# A minibinder against an aspartate/glutamate racemase family protein

The target is an aspartate/glutamate racemase family protein from Candidatus Saccharibacteria. Its site is mostly helical, mixing charged side chains with a small nonpolar patch, and the binder is a helical protein of 65 residues. All structures and binding outcomes here come from computational prediction, not measurement.

Target sequence: MKQRIIIIGGMGPQASLELHRRIIRRTSANGARDGTDFPYIVHLSLPVPDFIANESRRSEALEIIINELKNISASIDDVIIIACNTAHLLQPDIERQLNIRITSMVDTAIDYVSRYYKTIRLLASPTTIRTGLYGKPLKAAGVTVLTPDKDEEQALEVIIRAVISGQAIPQSALDKIPIITQSEQANATNHPPVLLGCTELSCAFAKKPNTIDPMNILINHLSAQMSAIAKPDNKPETTVKSNSSYQITPSA

Starting binder: MSEEEFENIKEIIVEEPEEEFLGFLSWFAYRMRTGNPTEEQKKELLELFKEHNPQFAEYAKYILQ

The predicted pose of the binder on its target:
Amino acid sequence: MKQRIIIIGGMGPQASLELHRRIIRRTSANGARDGTDFPYIVHLSLPVPDFIANESRRSEALEIIINELKNISASIDDVIIIACNTAHLLQPDIERQLNIRITSMVDTAIDYVSRYYKTIRLLASPTTIRTGLYGKPLKAAGVTVLTPDKDEEQALEVIIRAVISGQAIPQSALDKIPIITQSEQANATNHPPVLLGCTELSCAFAKKPNTIDPMNILINHLSAQMSAIAKPDNKPETTVKSNSSYQITPSA
Amino acid sequence: MSEEEFENIKEIIVEEPEEEFLGFLSWFAYRMRTGNPTEEQKKELLELFKEHNPQFAEYAKYILQ
Repeated sequence: MKQRIIIIGGMGPQASLELHRRIIRRTSANGARDGTDFPYIVHLSLPVPDFIANESRRSEALEIIINELKNISASIDDVIIIACNTAHLLQPDIERQLNIRITSMVDTAIDYVSRYYKTIRLLASPTTIRTGLYGKPLKAAGVTVLTPDKDEEQALEVIIRAVISGQAIPQSALDKIPIITQSEQANATNHPPVLLGCTELSCAFAKKPNTIDPMNILINHLSAQMSAIAKPDNKPETTVKSNSSYQITPSA
Repeated sequence: MSEEEFENIKEIIVEEPEEEFLGFLSWFAYRMRTGNPTEEQKKELLELFKEHNPQFAEYAKYILQ
């Protein structure tokens, strides 16, 4: 059986669709031509309730995810990813109940940031900041994390809700995030890079300079991991390293 | 595990508010698997959980085994 990529998504659906699209685009950039060159992808776009504010909704969300992973016989052999930053709070329970391993977008981004940066600016939902999803691990790794002020927090909620719903992002909200939206500030090399700590922000700011995009970091990690796992067993010495430049570069 | 990272993790375990601790717990499990803590470091971390975050002490014990 061909190794599967399982996307736990729908939280929100625009962002999990974007992650799926970026995986396909990376595969194309790596030379895929026919449908058989593309990975076996199972995208679970699940209408999972908002579970952060309500513990009973947490159990409901977890039950939905676990049951659907069971329905597709998810196993340790699968590459399993979550297309939502805050949904990673469920990862330990999912892994424990199903005896599987999830490749964490959050942990992958933390590893990248801790390797290359002393200071970052975090843009994320108030929930992501409040739960310490990035802030606590980055502090542990010795990284200084700058968080949004009140005006920026309000604007980020508007931006994230617009992306979730597929609506245009109001310019008034974009104007309140100048470090990311104004080219002069975004290009300043003496400013900390901006960590896009929400998959909806990965959608909204995909091509902004001086950003770190956990979605792209995950895809880079999967691309290396899948190459090693999917490598043909029988032809090790005839492989020529491609030096093709890819137009789908991370907006790190 | 480096002394700097170990000291930072200890500081986080003793901090409030509890709400900000939830995101840390997910990463903590990952980092204990990848960071090679010593047995003395593990023992100290478990005692800090018991003292400062007792509601998570059984989870910490599972992770640190």

At the start, the binder's second helix lays Trp27 against target Ile110, Pro137 and Ala140, while binder Glu19 pairs with target Arg130. The first helix runs past target Lys136, Lys139 and Ala140. Each variant is made from, and compared with, the working design, meaning the best so far.

## Phenylalanine 24 to leucine

Assuming the binder acquires leucine in place of phenylalanine 24, the complex is predicted to be far less stable. Phe24, in helix 2, rests against target Lys136; with leucine, the binder cannot be placed reliably. The broad ring may cover the lysine's hydrocarbon stem in a way leucine cannot. Phe24 stays.

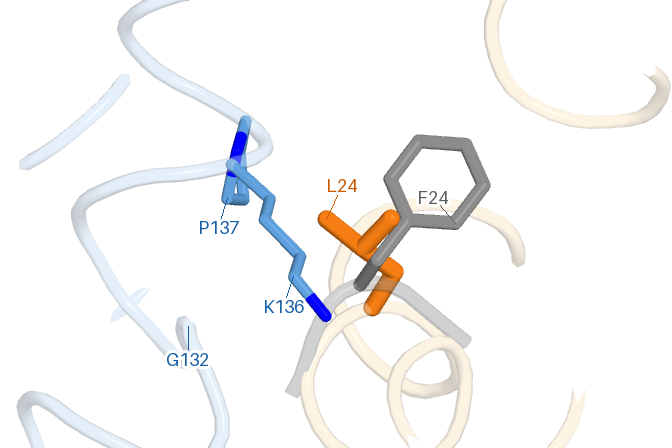
Phenylalanine 24 (gray) to leucine (orange), with target Gly132, Lys136 and Pro137 in blue. These views use one predicted model apiece and draw its polar contacts as dashes; some don't hold up in repeat predictions, and the text doesn't count them.

## Alanine 29 to lysine

Our model suggests that changing alanine 29 to lysine enhances recognition of the target. Alanine makes no lasting contact from this part of helix 2, whereas the long, positive lysine reaches target Glu95. That salt bridge probably explains the gain, and Lys29 joins the working design.

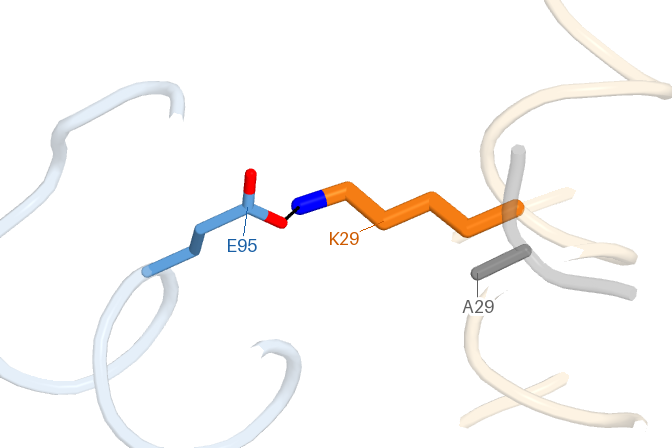
Alanine 29 to lysine, with target Glu95.

## Glutamate 16 to tryptophan

The prediction is that mutating glutamate 16 to tryptophan weakens binding. In the working design, this loop glutamate lies against target Lys136 and pairs with its charge. Tryptophan finds no steady partner, and binder Gly23 loses its backbone hydrogen bond to target Thr131. A new contact between binder Glu20 and that threonine apparently fails to compensate, so Glu16 stays.

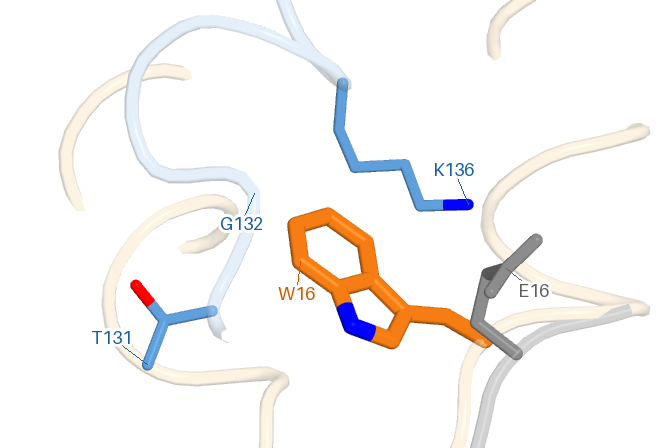
Glutamate 16 to tryptophan, with target Thr131, Gly132 and Lys136.

## Glutamate 20 to lysine and tyrosine 30 to glutamate

Following mutation of glutamate 20 to lysine and tyrosine 30 to glutamate, the target is expected to be bound far worse than by the working design. In helix 2, Glu20 pairs with target Lys136, while Tyr30 leans on target Asp107 and Asp111, hydrogen bonding to the latter. The variant has no dependable bound arrangement. Each mutation could bring like charges together, so neither can be singled out, and both are dropped.

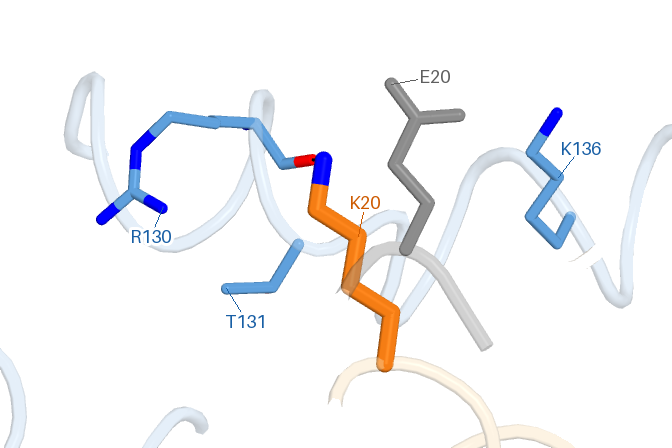
Glutamate 20 to lysine, with target Arg130, Thr131 and Lys136.

## Glutamate 20 to serine and tyrosine 62 to glutamate

If the binder changes glutamate 20 to serine and tyrosine 62 to glutamate, the modelled complex becomes more stable. Ser20 gives up the salt bridge to target Lys136 and only grazes the surface. In helix 4, Glu62 pairs with target Arg96, where tyrosine has no consistent contact. The new bridge is a plausible cause, though its effect is not isolated. Both mutations carry forward.

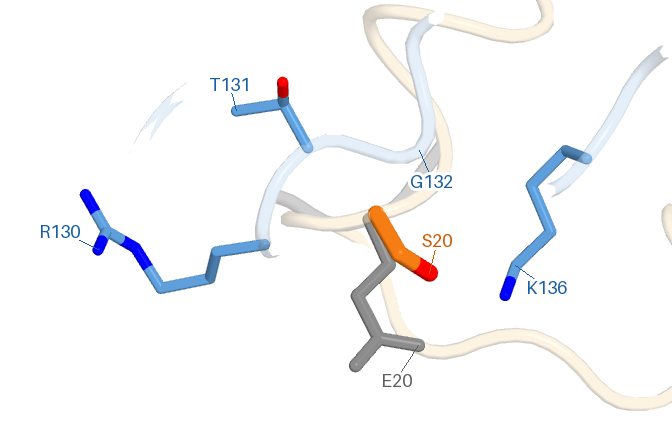
Glutamate 20 to serine, with target Arg130, Thr131, Gly132 and Lys136.

## Glutamate 5 to aspartate

Our model suggests that shortening glutamate 5 to aspartate greatly hinders recognition. Glu5, in helix 1, only brushes target Ala140, yet the variant has no reliable placement. The contacts do not explain this, although aspartate's lower helix propensity might contribute. Glu5 stays.

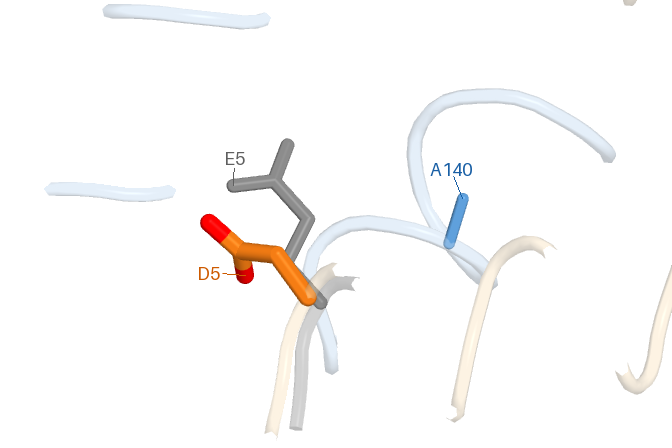
Glutamate 5 to aspartate, with target Ala140.

## Phenylalanine 21 to leucine

The expectation is that changing phenylalanine 21 to leucine greatly strengthens binding. Either side chain, in helix 2, scarcely reaches target Thr131. The gains lie elsewhere: binder Ile12 settles against target Lys139, and binder Leu22 against target Thr131. The smaller residue may let the binder's helices seat more closely. Leu21 is kept.

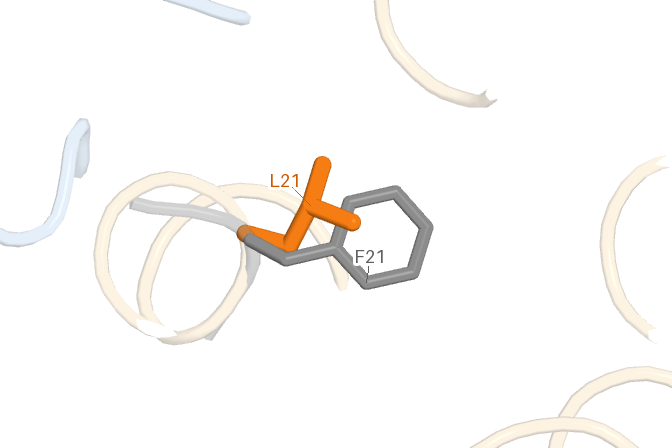
Phenylalanine 21 to leucine, with no target residue near enough to draw.

## Serine 20 to glutamate and leucine 22 to isoleucine

After mutation of serine 20 to glutamate and leucine 22 to isoleucine, predicted binding is worse than for the working design. Glu20 recovers its contact and salt bridge with target Lys136, but Ile22 only skims target Leu89 and Thr131, losing leucine's firmer hold on the threonine. Isoleucine branches next to the backbone and may fit this helix less well, though it is not tested alone. Neither mutation is kept.

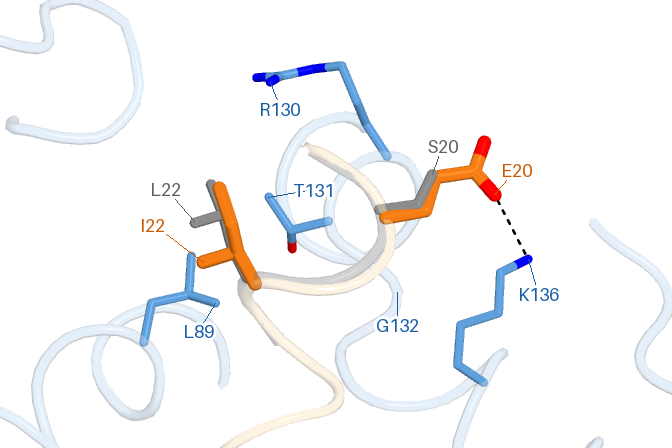
Serine 20 to glutamate and leucine 22 to isoleucine, with target Leu89, Thr131 and Lys136 among the residues drawn.

## Lysine 43 to alanine

Assuming the binder trades lysine 43 for alanine, the complex is expected to be about as stable as before. Neither residue engages the target from helix 3, which fits the outcome. Lys43 remains.

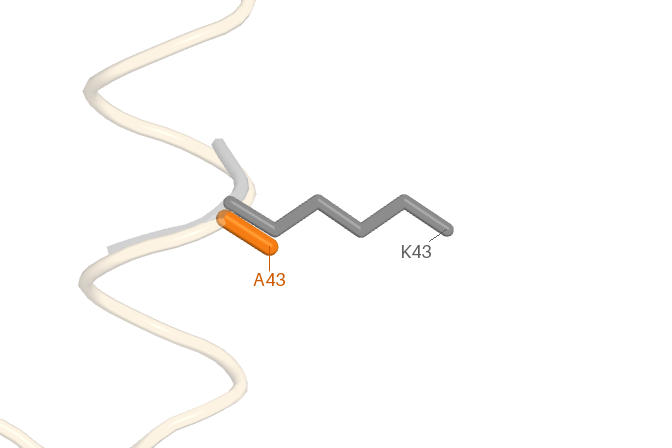
Lysine 43 to alanine, with no target residue close enough to show.

## Tyrosine 59 to glutamate

Our model suggests that changing tyrosine 59 to glutamate has little effect on recognition. Tyr59, in helix 4, lies across target Pro92 and Arg96, while glutamate just grazes the proline. Either the ring contributes little, or a negative charge near the arginine offsets its loss. The working design keeps Tyr59.

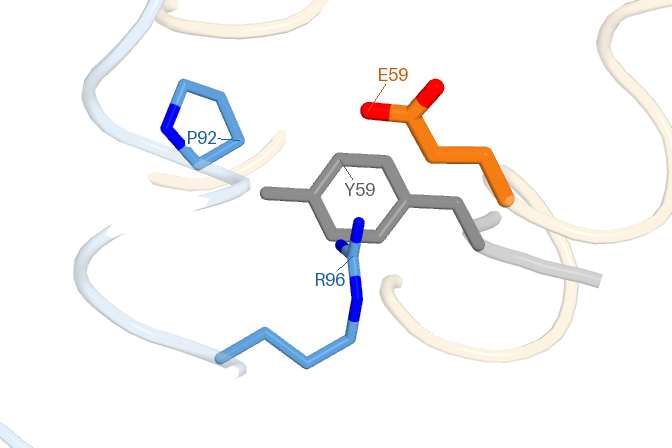
Tyrosine 59 to glutamate, with target Pro92 and Arg96.

## Serine 20 to glutamate and asparagine 53 to lysine

The prediction is that mutating serine 20 to glutamate and asparagine 53 to lysine leaves binding about unchanged. Glu20 again bridges to target Lys136, and binder loop position 53 has no steady contact either way. Unless the two effects cancel, this bridge adds little, which points to Ile22 as the likelier liability in the earlier pair. Neither mutation is adopted.

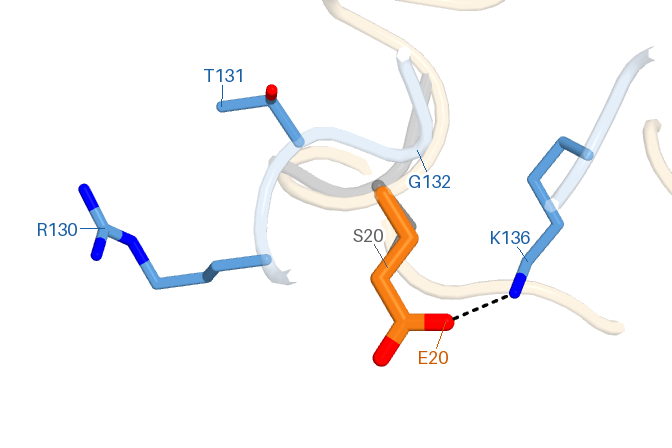
Serine 20 to glutamate, with target Arg130, Thr131, Gly132 and Lys136.

## Asparagine 8 to serine

Following mutation of asparagine 8 to serine, the target is predicted to be bound worse than by the working design. From helix 1, Asn8 touches target Ala140 and hydrogen bonds to its backbone. Serine still touches the alanine but bonds to the backbone of target Lys139 instead. The longer amide presumably offers better geometry, and Asn8 stays.

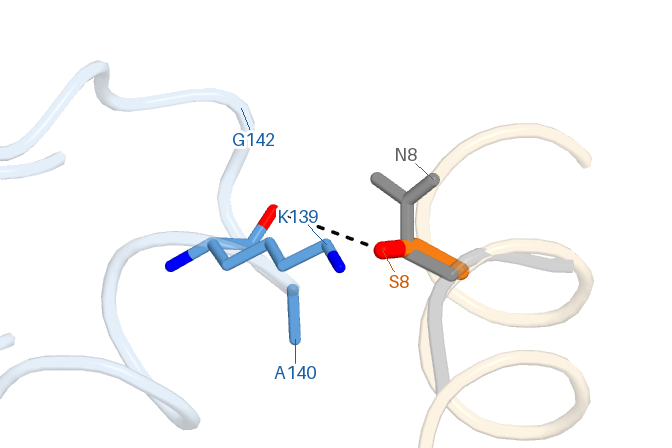
Asparagine 8 to serine, with target Lys139, Ala140 and Gly142.

## Glutamate 7 to glutamine

If the binder changes glutamate 7 to glutamine, the computed stability of the complex is much as before. Neither side chain holds a target contact from helix 1, so the charge here seems unimportant. Glu7 remains.

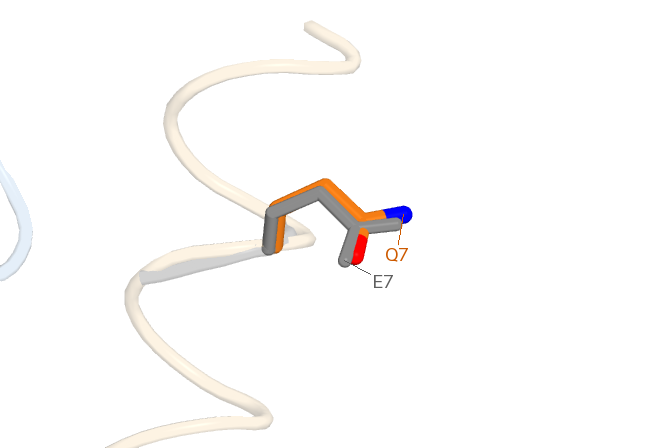
Glutamate 7 to glutamine, with no target residue within drawing range.

## Lysine 29 to methionine and tyrosine 59 to asparagine

Our model suggests that changing lysine 29 to methionine and tyrosine 59 to asparagine hinders recognition. Met29 exchanges the salt bridge with target Glu95 for nonpolar contact with target Pro92. Asn59 loses the tyrosine's contacts, and binder Glu62 no longer pairs with target Arg96. Binder Arg33 picks up target Glu95, apparently without making up the difference. The lost bridges are a likely cause, but the two mutations' shares cannot be separated. Both are dropped.

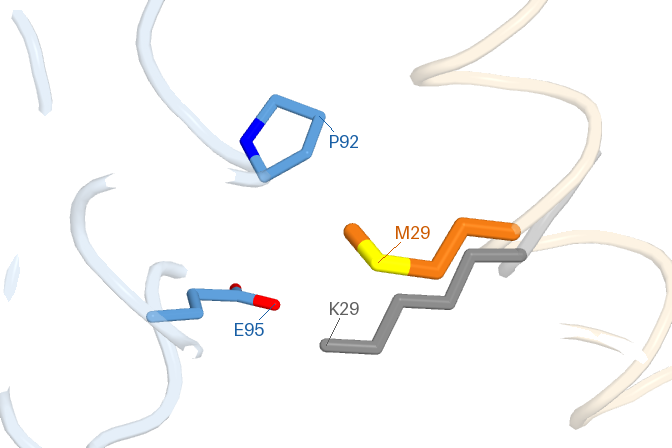
Lysine 29 to methionine, with target Pro92 and Glu95.

## Glutamate 18 to alanine

The expectation is that mutating glutamate 18 to alanine leaves binding essentially unchanged. Although this position belongs to helix 2, neither residue makes a lasting target contact. Glu18 remains.

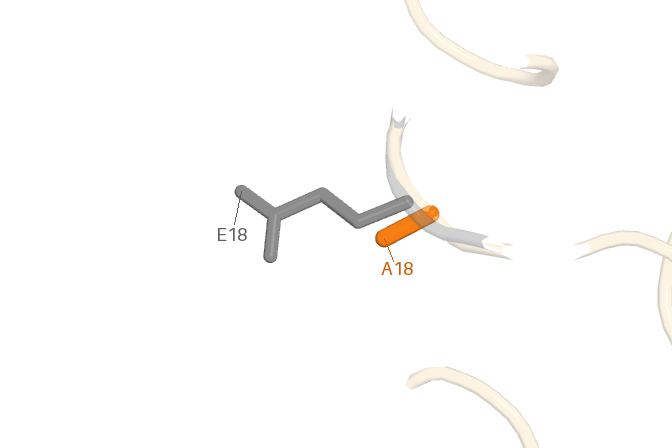
Glutamate 18 to alanine, with no target residue near enough to appear.

## The resulting design

The best design carries four mutations: glutamate 20 to serine, phenylalanine 21 to leucine, alanine 29 to lysine and tyrosine 62 to glutamate. It is predicted to bind far better than the start, with a confidently modelled interface.

Final binder: MSEEEFENIKEIIVEEPEESLLGFLSWFKYRMRTGNPTEEQKKELLELFKEHNPQFAEYAKEILQ

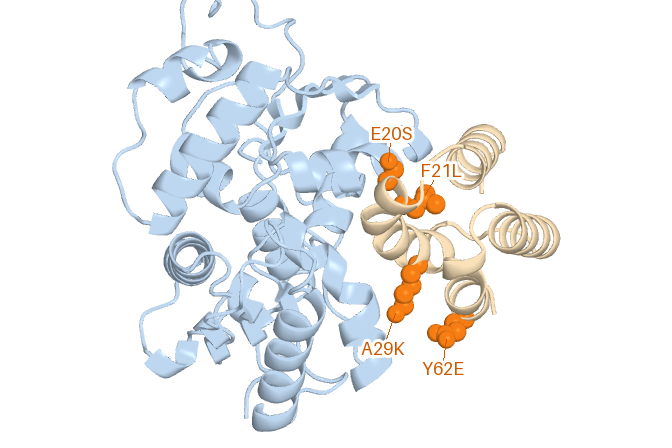
The final complex, with the target pale blue, the binder pale orange and the changed side chains as orange spheres.

## What this target wants

The predictions favor a binder whose second helix carries most of the interface. Phe24 covers target Lys136, Trp27 lies on the nonpolar patch, Tyr30 meets target Asp107 and Asp111, and Leu22 and Gly23 sit against target Thr131. Of these, only Phe24 is tested alone. Beside them, the models prefer leucine to phenylalanine at binder position 21, and asparagine to serine at position 8.

Around this core, they favor complementary charges: binder Glu16 for target Lys136 and Lys139, binder Lys29 for target Glu95, and probably binder Glu62 for target Arg96. Binder positions 7, 18 and 43 tolerate the substitutions tried, position 59 accepts glutamate, and position 20 seems to take serine or glutamate.

The predictions argue against leucine at binder position 24, tryptophan at 16, aspartate at 5 and, less certainly, isoleucine at 22 or like charges facing target Lys136 and Asp111. Positions with little direct contact also deserve care, since positions 5 and 21 produce some of the largest predicted changes.